Reworking a Nanobody Against UDP-2,3-Diacylglucosamine Hydrolase

The target is UDP-2,3-diacylglucosamine hydrolase from Pseudomonadota, and the binder is a nanobody; residues are numbered sequentially along each chain as shown.

Target sequence: MSAPPSWTAIDFISDLHLSSAAPKTFDAFAQHMLRTEAQAVFILGDFFELWVGDDSRAGDFESQCVEVLTDAASRRTVAFMSGNRDFLVGTQMLTTCGVMALTDPTVLDAFGERLLLTHGDALCLTDLPYQQFRQIVRGEAWQQEFLAKPLSERRSLGGRMRNESEARKRLHTESDWVDIDTACAVSWMHEAATPTMIHGHTHRPATEAMAPGYTRWVLSDWDLDTPGQAPRAQVLRWQRGGLSRRAPSSAADAPRDISSVSVVVS

Starting nanobody, the first parent sequence: QVQLVESGGGLVQAGGSLRLSCAASRSSFSRFIIGWYRQAPGKQRELVADITTYGITNYADSVKGRFTIARDNAKNTAYLQMNSLKPEDTAVYYCNALYARIPGYVLWGQGTQVTVSS

Predicted structure:
């Protein structure tokens, strides 16, 4: 896809893992979306800790996310690709918010440069069980069967997933995701004529060469809510001349638009 | 493909005990959150107990103090120890495995009948 010439700054974020159990992380996201000077924000997956179908968007926490996304998309471009947590975000949710759907991978052309955008989980090739299950749940037949279940049942499964994530955080266990396969990633970048890749998923932010002429930027996860660890949140900003890592825009920053944020309960 | 086989159901008198087992066919068992659901005639299927991949347990209020869930990842097996059984515990009990890394990837066993007589 090509960026409009009027864009002078683009933000990339991923792996926010938003949930009702992470109110400080949600607030940091809401403040950033209100105050960022970027004309576009690209969300590269795992925005939600869990999404069990678009009919869940009317839930208490989900409706707060819908309000923030809808307000942001009324003032700037917001684009979304799914990760392993939120691949059930569908057309109804995105259309309701005015959020643009991205394929994974996506090529973005701006500022005379080309970037390859991916969540990154598809490139974690040595985790064979994960790749098998990923293929199954990304299938239309599986998703139709799952979404046909009552919303209450799908949310019950979500509660158990939240308990798992909380147990991991309490034990201060690092993510054990296998890193992306270098050769496959370079092959994608070569075929797409993109010297730079941006991906999330691994929760191990880094900037490094993958091969001569090929560089990756790994996005940070967000977590401002886990007790006993330093808060984490980071935005990758793209402007003419390069990429830079930044703290999210805070309450000290002036809003891009002075209009009030409306609370909509659905 | 992971398959789940329940065993250990049967008929027991009130106040008695049963131990249910859920055996998985594959070594990826340790990546799954394991749960036990039950469904009594004319009722909705309900979560009774679950155990995270880290061994943290959760129980429905109706069974706390009477039921204990455990897992043995080396044997690809989970257990539900059911003590002080009541007629209200009569149901089909289902083992359930939820993949911890992908929401909604869930496997069900075929179920085992537990009948508690007065």
């Amino acid at each position: 896809m090509s960026a409009p010439p009027s864009w002078t700054a683009i933000d990339f974020i991923s792996d926010l893992h938003l949930s009702s159990a992470a109110p400080k992380t949600f607030d940091a996201f809401a403040q950033h979306m209100l105050r960022t000077e970027a004309q576009a924000v690209f969300i590269l997956g795992d925005f939600f800790e869990l999404w069990v179908g678009d009919d869940s968007r009317a839930g208490d926490f989900e409706s707060q996310c819908v309000e923030v996304l809808t307000d942001a998309a009324s003032r700037r471009t917001v684009a979304f690709m799914s990760g392993n947590r939120d691949f059930l975000v569908g057309t109804q949710m995105l259309t309701t918010c005015g959020v643009m759907a991205l394929t994974d991978p996506t090529v973005l052309d701006a500022f005379g440069e080309r970037l390859l955008l991916t969540h990154g989980d598809a490139l974690c090739l040595t985790d064979l069980p994960y790749q098998q299950f990923r293929q199954i749940v990304r299938g239309e037949a599986w998703q139709q069967e799952f979404l046909a279940k009552p919303l209450s049942e799908r949310r019950s499964l979500g509660g158990r997933m939240r308990n798992e994530s909380e147990a991991r955080k309490r034990l201060h266990t690092e993510s054990d995701w296998v890193d992306i396969d270098t050769a496959c990633a370079v092959s994608w970048m070569h075929e797409a004529a993109t010297p730079t890749m941006i991906h999330g998923h691994t929760h191990r932010p880094a900037t490094e060469a993958m091969a001569p002429g090929y560089t990756r930027w790994v996005l940070s996860d967000w977590d401002l809510d886990t007790p006993g660890q330093a808060p984490r949140a980071q935005v990758l900003r793209w402007q003419r001349g390069g990429l830079s890592r930044r703290a999210p825009s805070s309450a000290a920053d002036a809003p891009r638009d002075i209009s009030s944020v409306s609370v909509v309960v659905s | 493909q992971v398959q789940l086989v329940e065993s250990g159901g049967g008929l027991v008198q009130a106040g008695g005990s049963l131990r249910l087992s859920c055996a998985a066919s594959r070594s990826s068992f340790s990546r799954f959150i394991i749960g036990w659901y039950r469904q009594a005639p004319g009722k909705q299927r309900e979560l009774v107990a679950d155990i995270t991949t880290y061994g943290i347990t959760n129980y429905a209020d109706s069974v706390k103090g009477r039921f204990t869930i455990a897992r043995d990842n080396a044997k690809n097996t989970a257990y539900l120890q059911m003590n002080s059984l009541k007629p209200e515990d009569t149901a089909v009990y289902y083992c359930n495995a939820l993949y911890a890394r992908i929401p909604g990837y869930v496997l069900w066993g075929q179920g085992t009948q537990v009948t508690v007589s007065s």

Every structure and every effect on binding described here is computed, not measured in the laboratory.

The first design makes two replacements, F32L and N96Y. As a variant of the parent sequence, it is predicted to be a far weaker binder of the target, so the parent is kept. In the parent, F32 in CDR1 lies against the target's F133, and N96 in CDR3 hydrogen-bonds to the target's R160. With both changed, the model finds no reliable placement for the nanobody. Tyrosine is much bulkier than asparagine and may not fit beside R160, but the two replacements cannot be judged separately.

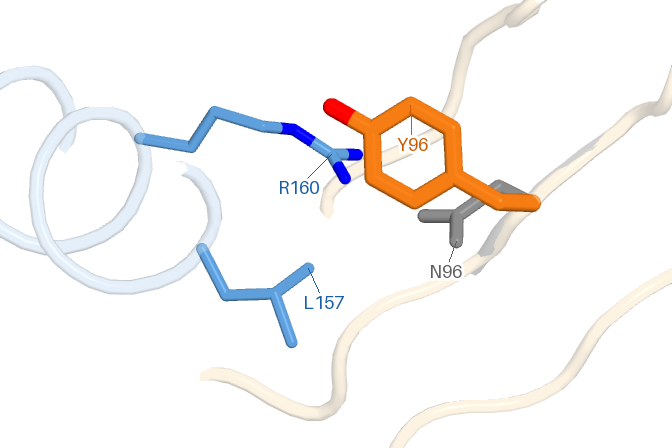
Close-up of N96Y, with the variant laid onto the earlier design's pose; the old side chain is gray, the new one orange, and target residues L157 and R160 blue. The close-ups each come from a single predicted structure, whose polar contacts are dashed; the text counts only contacts that most of the models share.

The next design combines G35L, T53S and Y99K. As far as binding the target goes, the set is predicted to be strongly detrimental, and the parent stays. G35, in CDR1, only grazes the target's R160. T53, in CDR2, hydrogen-bonds to E164 through both its backbone and its side chain. Y99, in CDR3, rests against the target's Y130 and F133. None of these contacts can be traced in the variant, which has no dependable pose. Lysine offers those two aromatic residues a charged chain instead of a ring, a likely handicap, though the blame cannot be divided among the three.

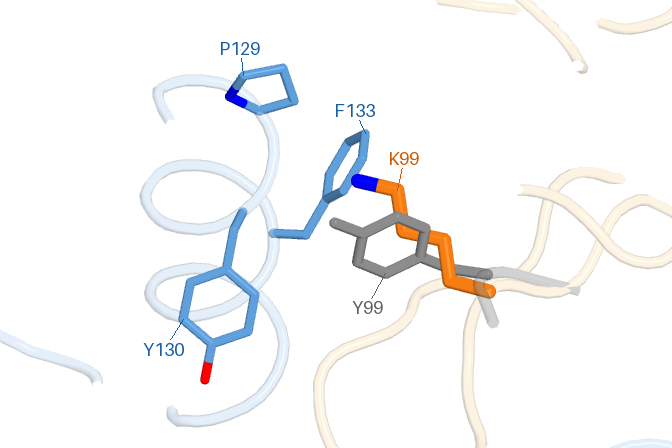
Close-up of Y99K, with the variant laid onto the earlier design's pose, showing target residues P129, Y130 and F133.

L98K is a single replacement. Following it, the binder is predicted to bind the target much less tightly, and the parent is retained. L98 sits in CDR3 and touches the target's L157, R160 and M161. The lysine variant yields no trustworthy pose. The probable reason is charge: lysine is positive, as is R160, and it gives up the greasy surface that suits L157 and M161.

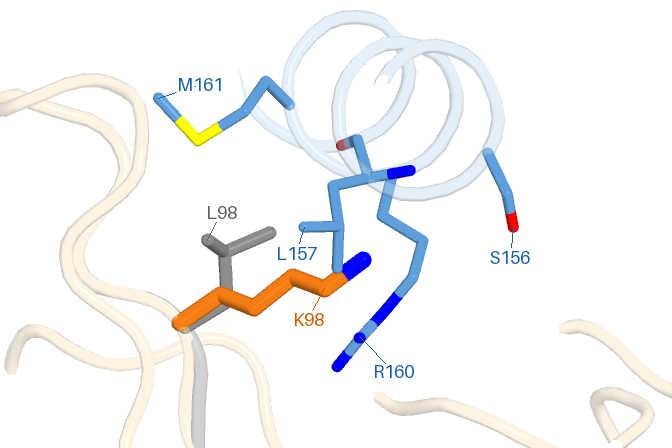
Close-up of L98K, with the variant laid onto the earlier design's pose, showing target residues S156, L157, R160 and M161.

A100Y, also in CDR3, swaps a very small side chain for a large one. Applied to the parent sequence, it is predicted to be roughly binding-neutral, so it is not carried forward. A100 merely touches the target's E164. Y100 keeps that contact, reaches R168 and D176, hydrogen-bonds to D176, and gains a backbone hydrogen bond to R85. Meanwhile T52 of the binder loses N163, and Y54 loses E164 and A167. The gains and losses may simply offset each other.

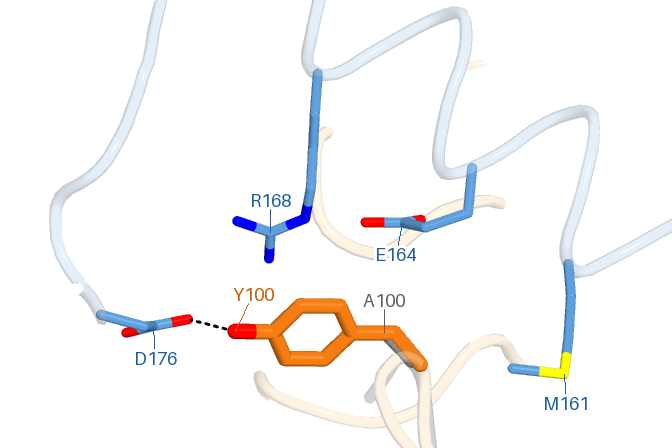
Close-up of A100Y, showing target residues M161, E164, R168 and D176.

Another design brings together I33T in CDR1, T52I in CDR2 and Y105L in CDR3. Of the two, the parent sequence and this variant, the better predicted binder by a wide margin is the parent. T33 adds a side-chain hydrogen bond to the target's R160 but no longer covers M161. I52 keeps E164 and loses N163, while L105 loses the contacts that Y105 makes with F133, I136 and V137. The whole pose shifts, and two salt bridges disappear: R31 with D127 and D50 with R160. Losing those charge pairs probably hurts, though no single replacement can be held responsible.

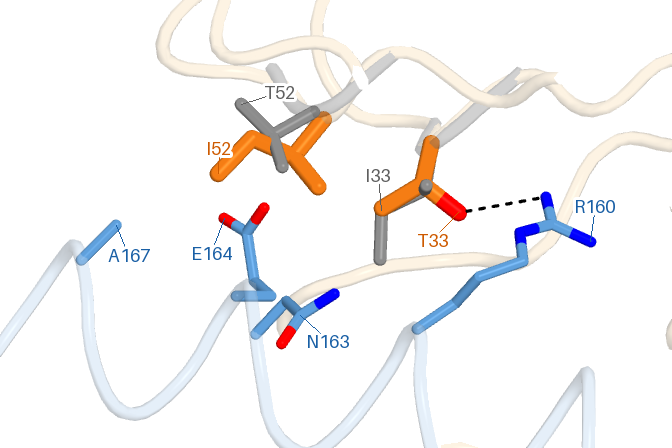
Close-up of I33T and T52I, with the old binder laid onto the new pose, showing target residues R160, N163, E164 and A167.

N58H changes one residue in CDR2. As a variant of the parent sequence, it is predicted to be a stronger binder of the target, and it becomes the new parent. N58 has only marginal contact with the target's N163, whereas H58 lies against N163 and hydrogen-bonds to it. D50 of the binder also gains a hydrogen bond to N163. In exchange, R101 loses its salt bridge with D176. The larger, polar histidine ring plausibly makes better use of a polar neighbor.

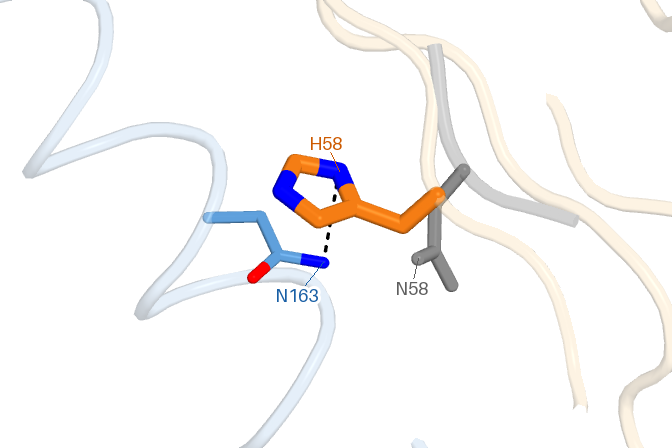
Close-up of N58H, showing target residue N163.

Onto this parent go D50N, Y54F and Y99F. As far as binding the target goes, the trio is predicted to be severely detrimental, and the parent is unchanged. D50, in CDR2, lies against the target's R160 and hydrogen-bonds to N163. Y54, also in CDR2, covers E164, A167, R168, L171 and T173, and Y99 again meets Y130 and F133. The variant has no pose firm enough to read. D50N removes a negative charge next to the positive R160, which is a reasonable suspect but not an isolated one.

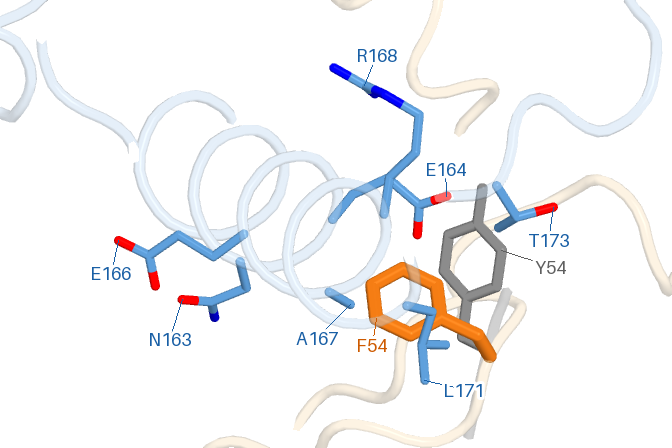
Close-up of Y54F, with the variant laid onto the earlier design's pose, showing target residues N163, E164, E166, A167, R168, L171 and T173.

Two CDR3 replacements come next, R101E and P103F. Following them, the binder is predicted to bind the target more tightly, and both are carried forward. E101 keeps the backbone hydrogen bond to the target's N84 and the contact with Y130, but its negative charge now lies near D127, also negative. P103 touches L50, R85 and M161. F103 gives up R85 and spreads over L50, V52, L88, F146, L157, G158 and M161, with a backbone-to-backbone hydrogen bond to N84. A large aromatic side chain suits so greasy a region, which may explain the gain, although the pair is not separated.

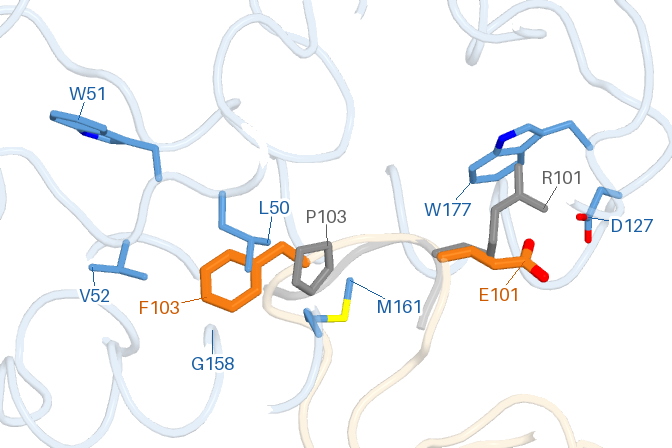
Close-up of P103F and R101E, showing target residues L50, W51, V52, D127, G158, M161 and W177.

H58N, which restores the original asparagine, is paired with Y99F. Applied to the parent sequence, the pair is predicted to be about binding-neutral, so the parent stands. N58 falls back to a marginal contact with the target's N163, and D50 loses its hydrogen bond there. F99 still lies against Y130 and F133. In the current parent H58 touches N163 without hydrogen-bonding to it, so there may be less to lose than before.

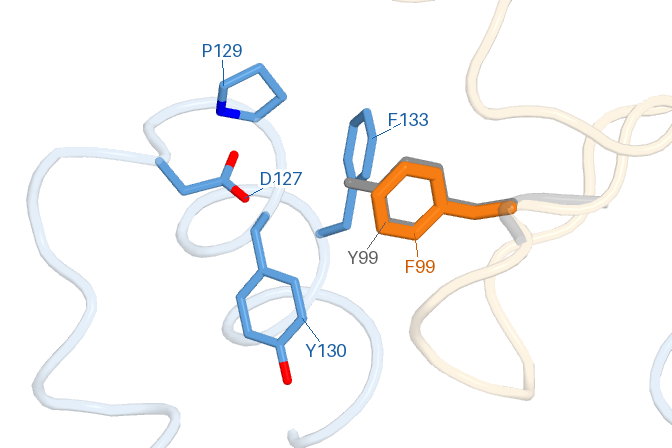
Close-up of Y99F, showing target residues D127, P129, Y130 and F133.

Y99F is then made alone. Of the two, the parent sequence and the Y99F variant, the better predicted binder is neither, and the parent is kept. Both side chains rest against the target's Y130 and F133. Phenylalanine differs from tyrosine only in lacking the hydroxyl, so that group seems to matter little here, while the ring is preserved.

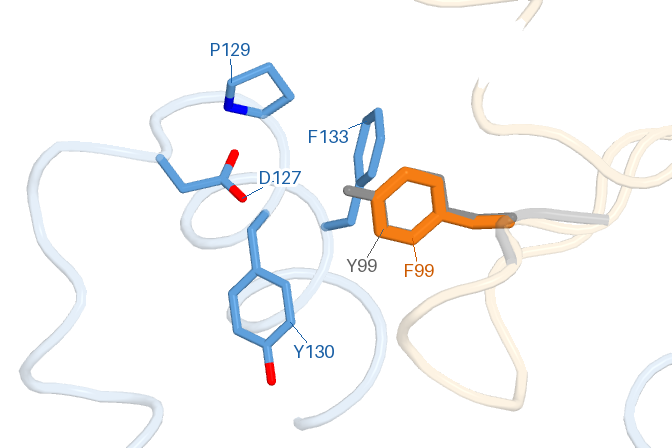
Close-up of Y99F made alone, showing target residues D127, P129, Y130 and F133.

The next set is T53S, I102R and Y105R. As a variant of the parent sequence, it is predicted to be a much weaker binder of the target, and it is dropped. S53 keeps both hydrogen bonds to E164. In CDR3, I102 had been set among the target's N84, F87, Y130, F133 and R134, and Y105 against F133, I136 and V137; neither arginine holds a lasting contact. The pose moves, and R31 loses its salt bridge with D127. Charged arginines are probably poor company for this largely greasy surface.

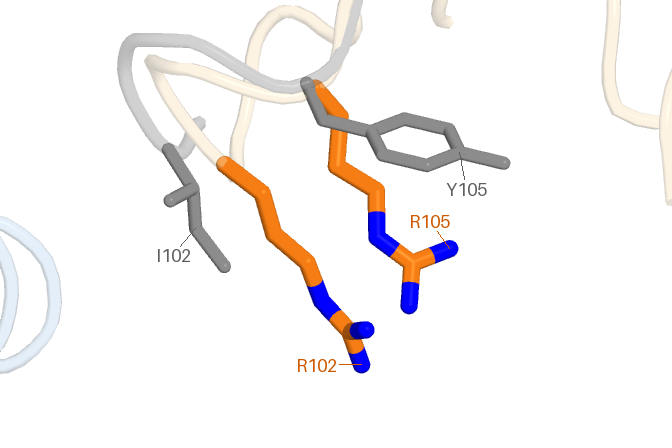
Close-up of I102R and Y105R, with the old binder laid onto the new pose; no target residue is close enough to be drawn.

I56V in CDR2 is joined by Y105F and V106E in CDR3. As far as binding the target goes, the combination is predicted to be beneficial, and all three replacements enter the parent. V56 keeps the contact with the target's A167, and F105 keeps F133, I136 and V137. E106 still touches L157 and adds a salt bridge with K149. That pairing of opposite charges is the clearest new contact among the changed residues and a plausible source of the gain, though it is not tested alone.

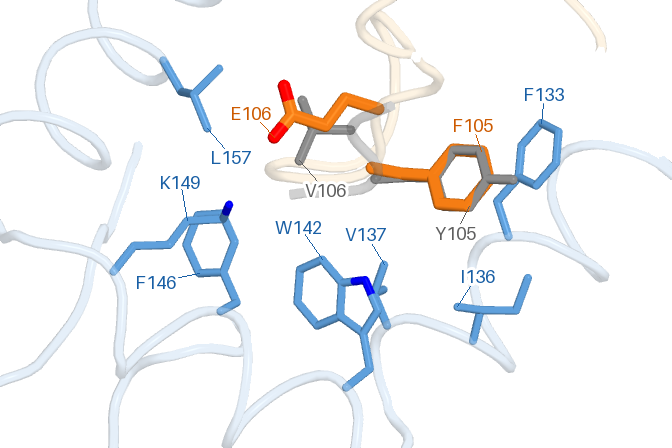
Close-up of Y105F and V106E, showing target residues F133, I136, V137, W142, F146, K149 and L157.

G104V alters a CDR3 glycine that has only slight contact with the target's W142 and F146. Following it, the binder is predicted to bind the target less tightly, and the parent remains. V104 actually gains contacts, with F87, L88, W142, F146 and L157, while I33 and L98 each lose M161. The contacts do not explain the result well. Perhaps there is little room for any side chain at this position.

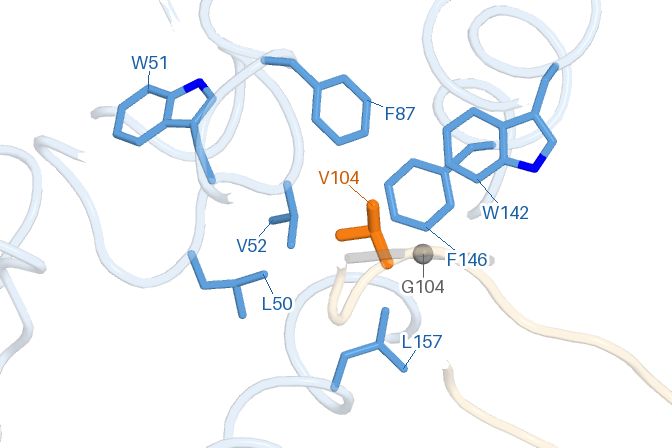
Close-up of G104V, showing target residues L50, W51, V52, F87, W142, F146 and L157.

T52I and G104E are made together. Applied to the parent sequence, they are predicted to disfavor binding strongly, and the parent holds. I52 keeps the target's N163 and E164 but loses A167, which V56 also gives up. E104 lies against L50, F87, L88, W142 and F146. A negative charge among such greasy residues is likely to be unwelcome, but the share due to each replacement is unknown.

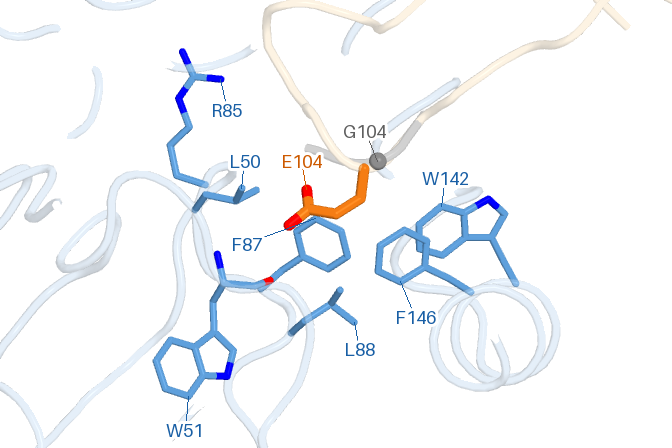
Close-up of G104E, showing target residues L50, W51, R85, F87, L88, W142 and F146.

Last come Y99L and F103S, both in CDR3. Of the two, the parent sequence and this variant, the better predicted binder is the parent. L99 keeps the target's F133 but loses Y130. S103 keeps the backbone hydrogen bond with N84 and gains one from its side chain to the backbone of R85, yet it abandons the broad greasy patch that F103 covers. Small, polar serine probably cannot make up for that loss, though the effect of Y99L is mixed in.

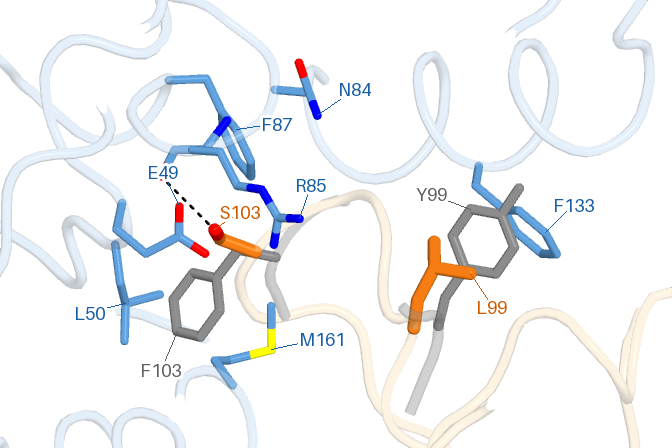
Close-up of F103S and Y99L, showing target residues E49, L50, N84, R85, F87, F133 and M161.

The best design overall is therefore the parent that carries N58H, R101E, P103F, I56V, Y105F and V106E. It is predicted to bind far more strongly than the starting nanobody.

Final sequence: QVQLVESGGGLVQAGGSLRLSCAASRSSFSRFIIGWYRQAPGKQRELVADITTYGVTHYADSVKGRFTIARDNAKNTAYLQMNSLKPEDTAVYYCNALYAEIFGFELWGQGTQVTVSS

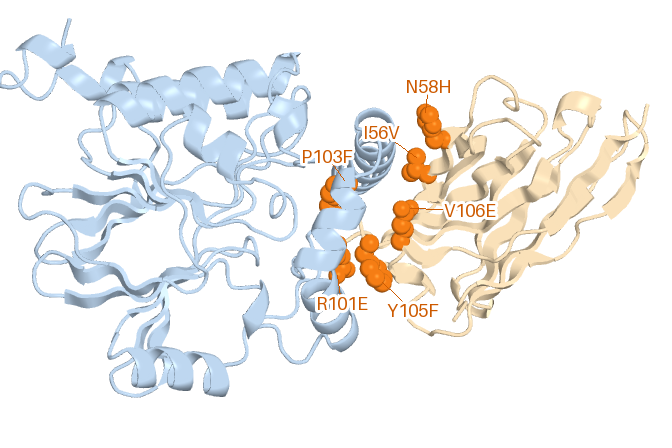
The whole final complex, with the target pale blue, the binder pale orange, and the side chains that differ from the start shown as orange spheres.

The predictions favor a binder whose CDR3 covers the target's greasy surface while its CDR1 and CDR2 serve the polar and charged residues around it. Position 98 wants a greasy side chain such as leucine; lysine alone is very costly there. Position 99 accepts tyrosine or phenylalanine equally, while lysine and leucine appear only in weaker combinations. Position 103 appears to want a large aromatic, position 102 a greasy side chain, and position 105 an aromatic one, with arginine best avoided at the last two. Position 104 is best left as glycine. Glutamate at 106 can pair with the target's K149, and aspartate at 50 with R160. Threonine at 52 looks safer than isoleucine, which occurs only in much weaker combinations. Histidine at 58 helps at first, but its value looks smaller once F103 and E101 are present. Position 100 tolerates either alanine or tyrosine. Where replacements were made together, these preferences remain tentative.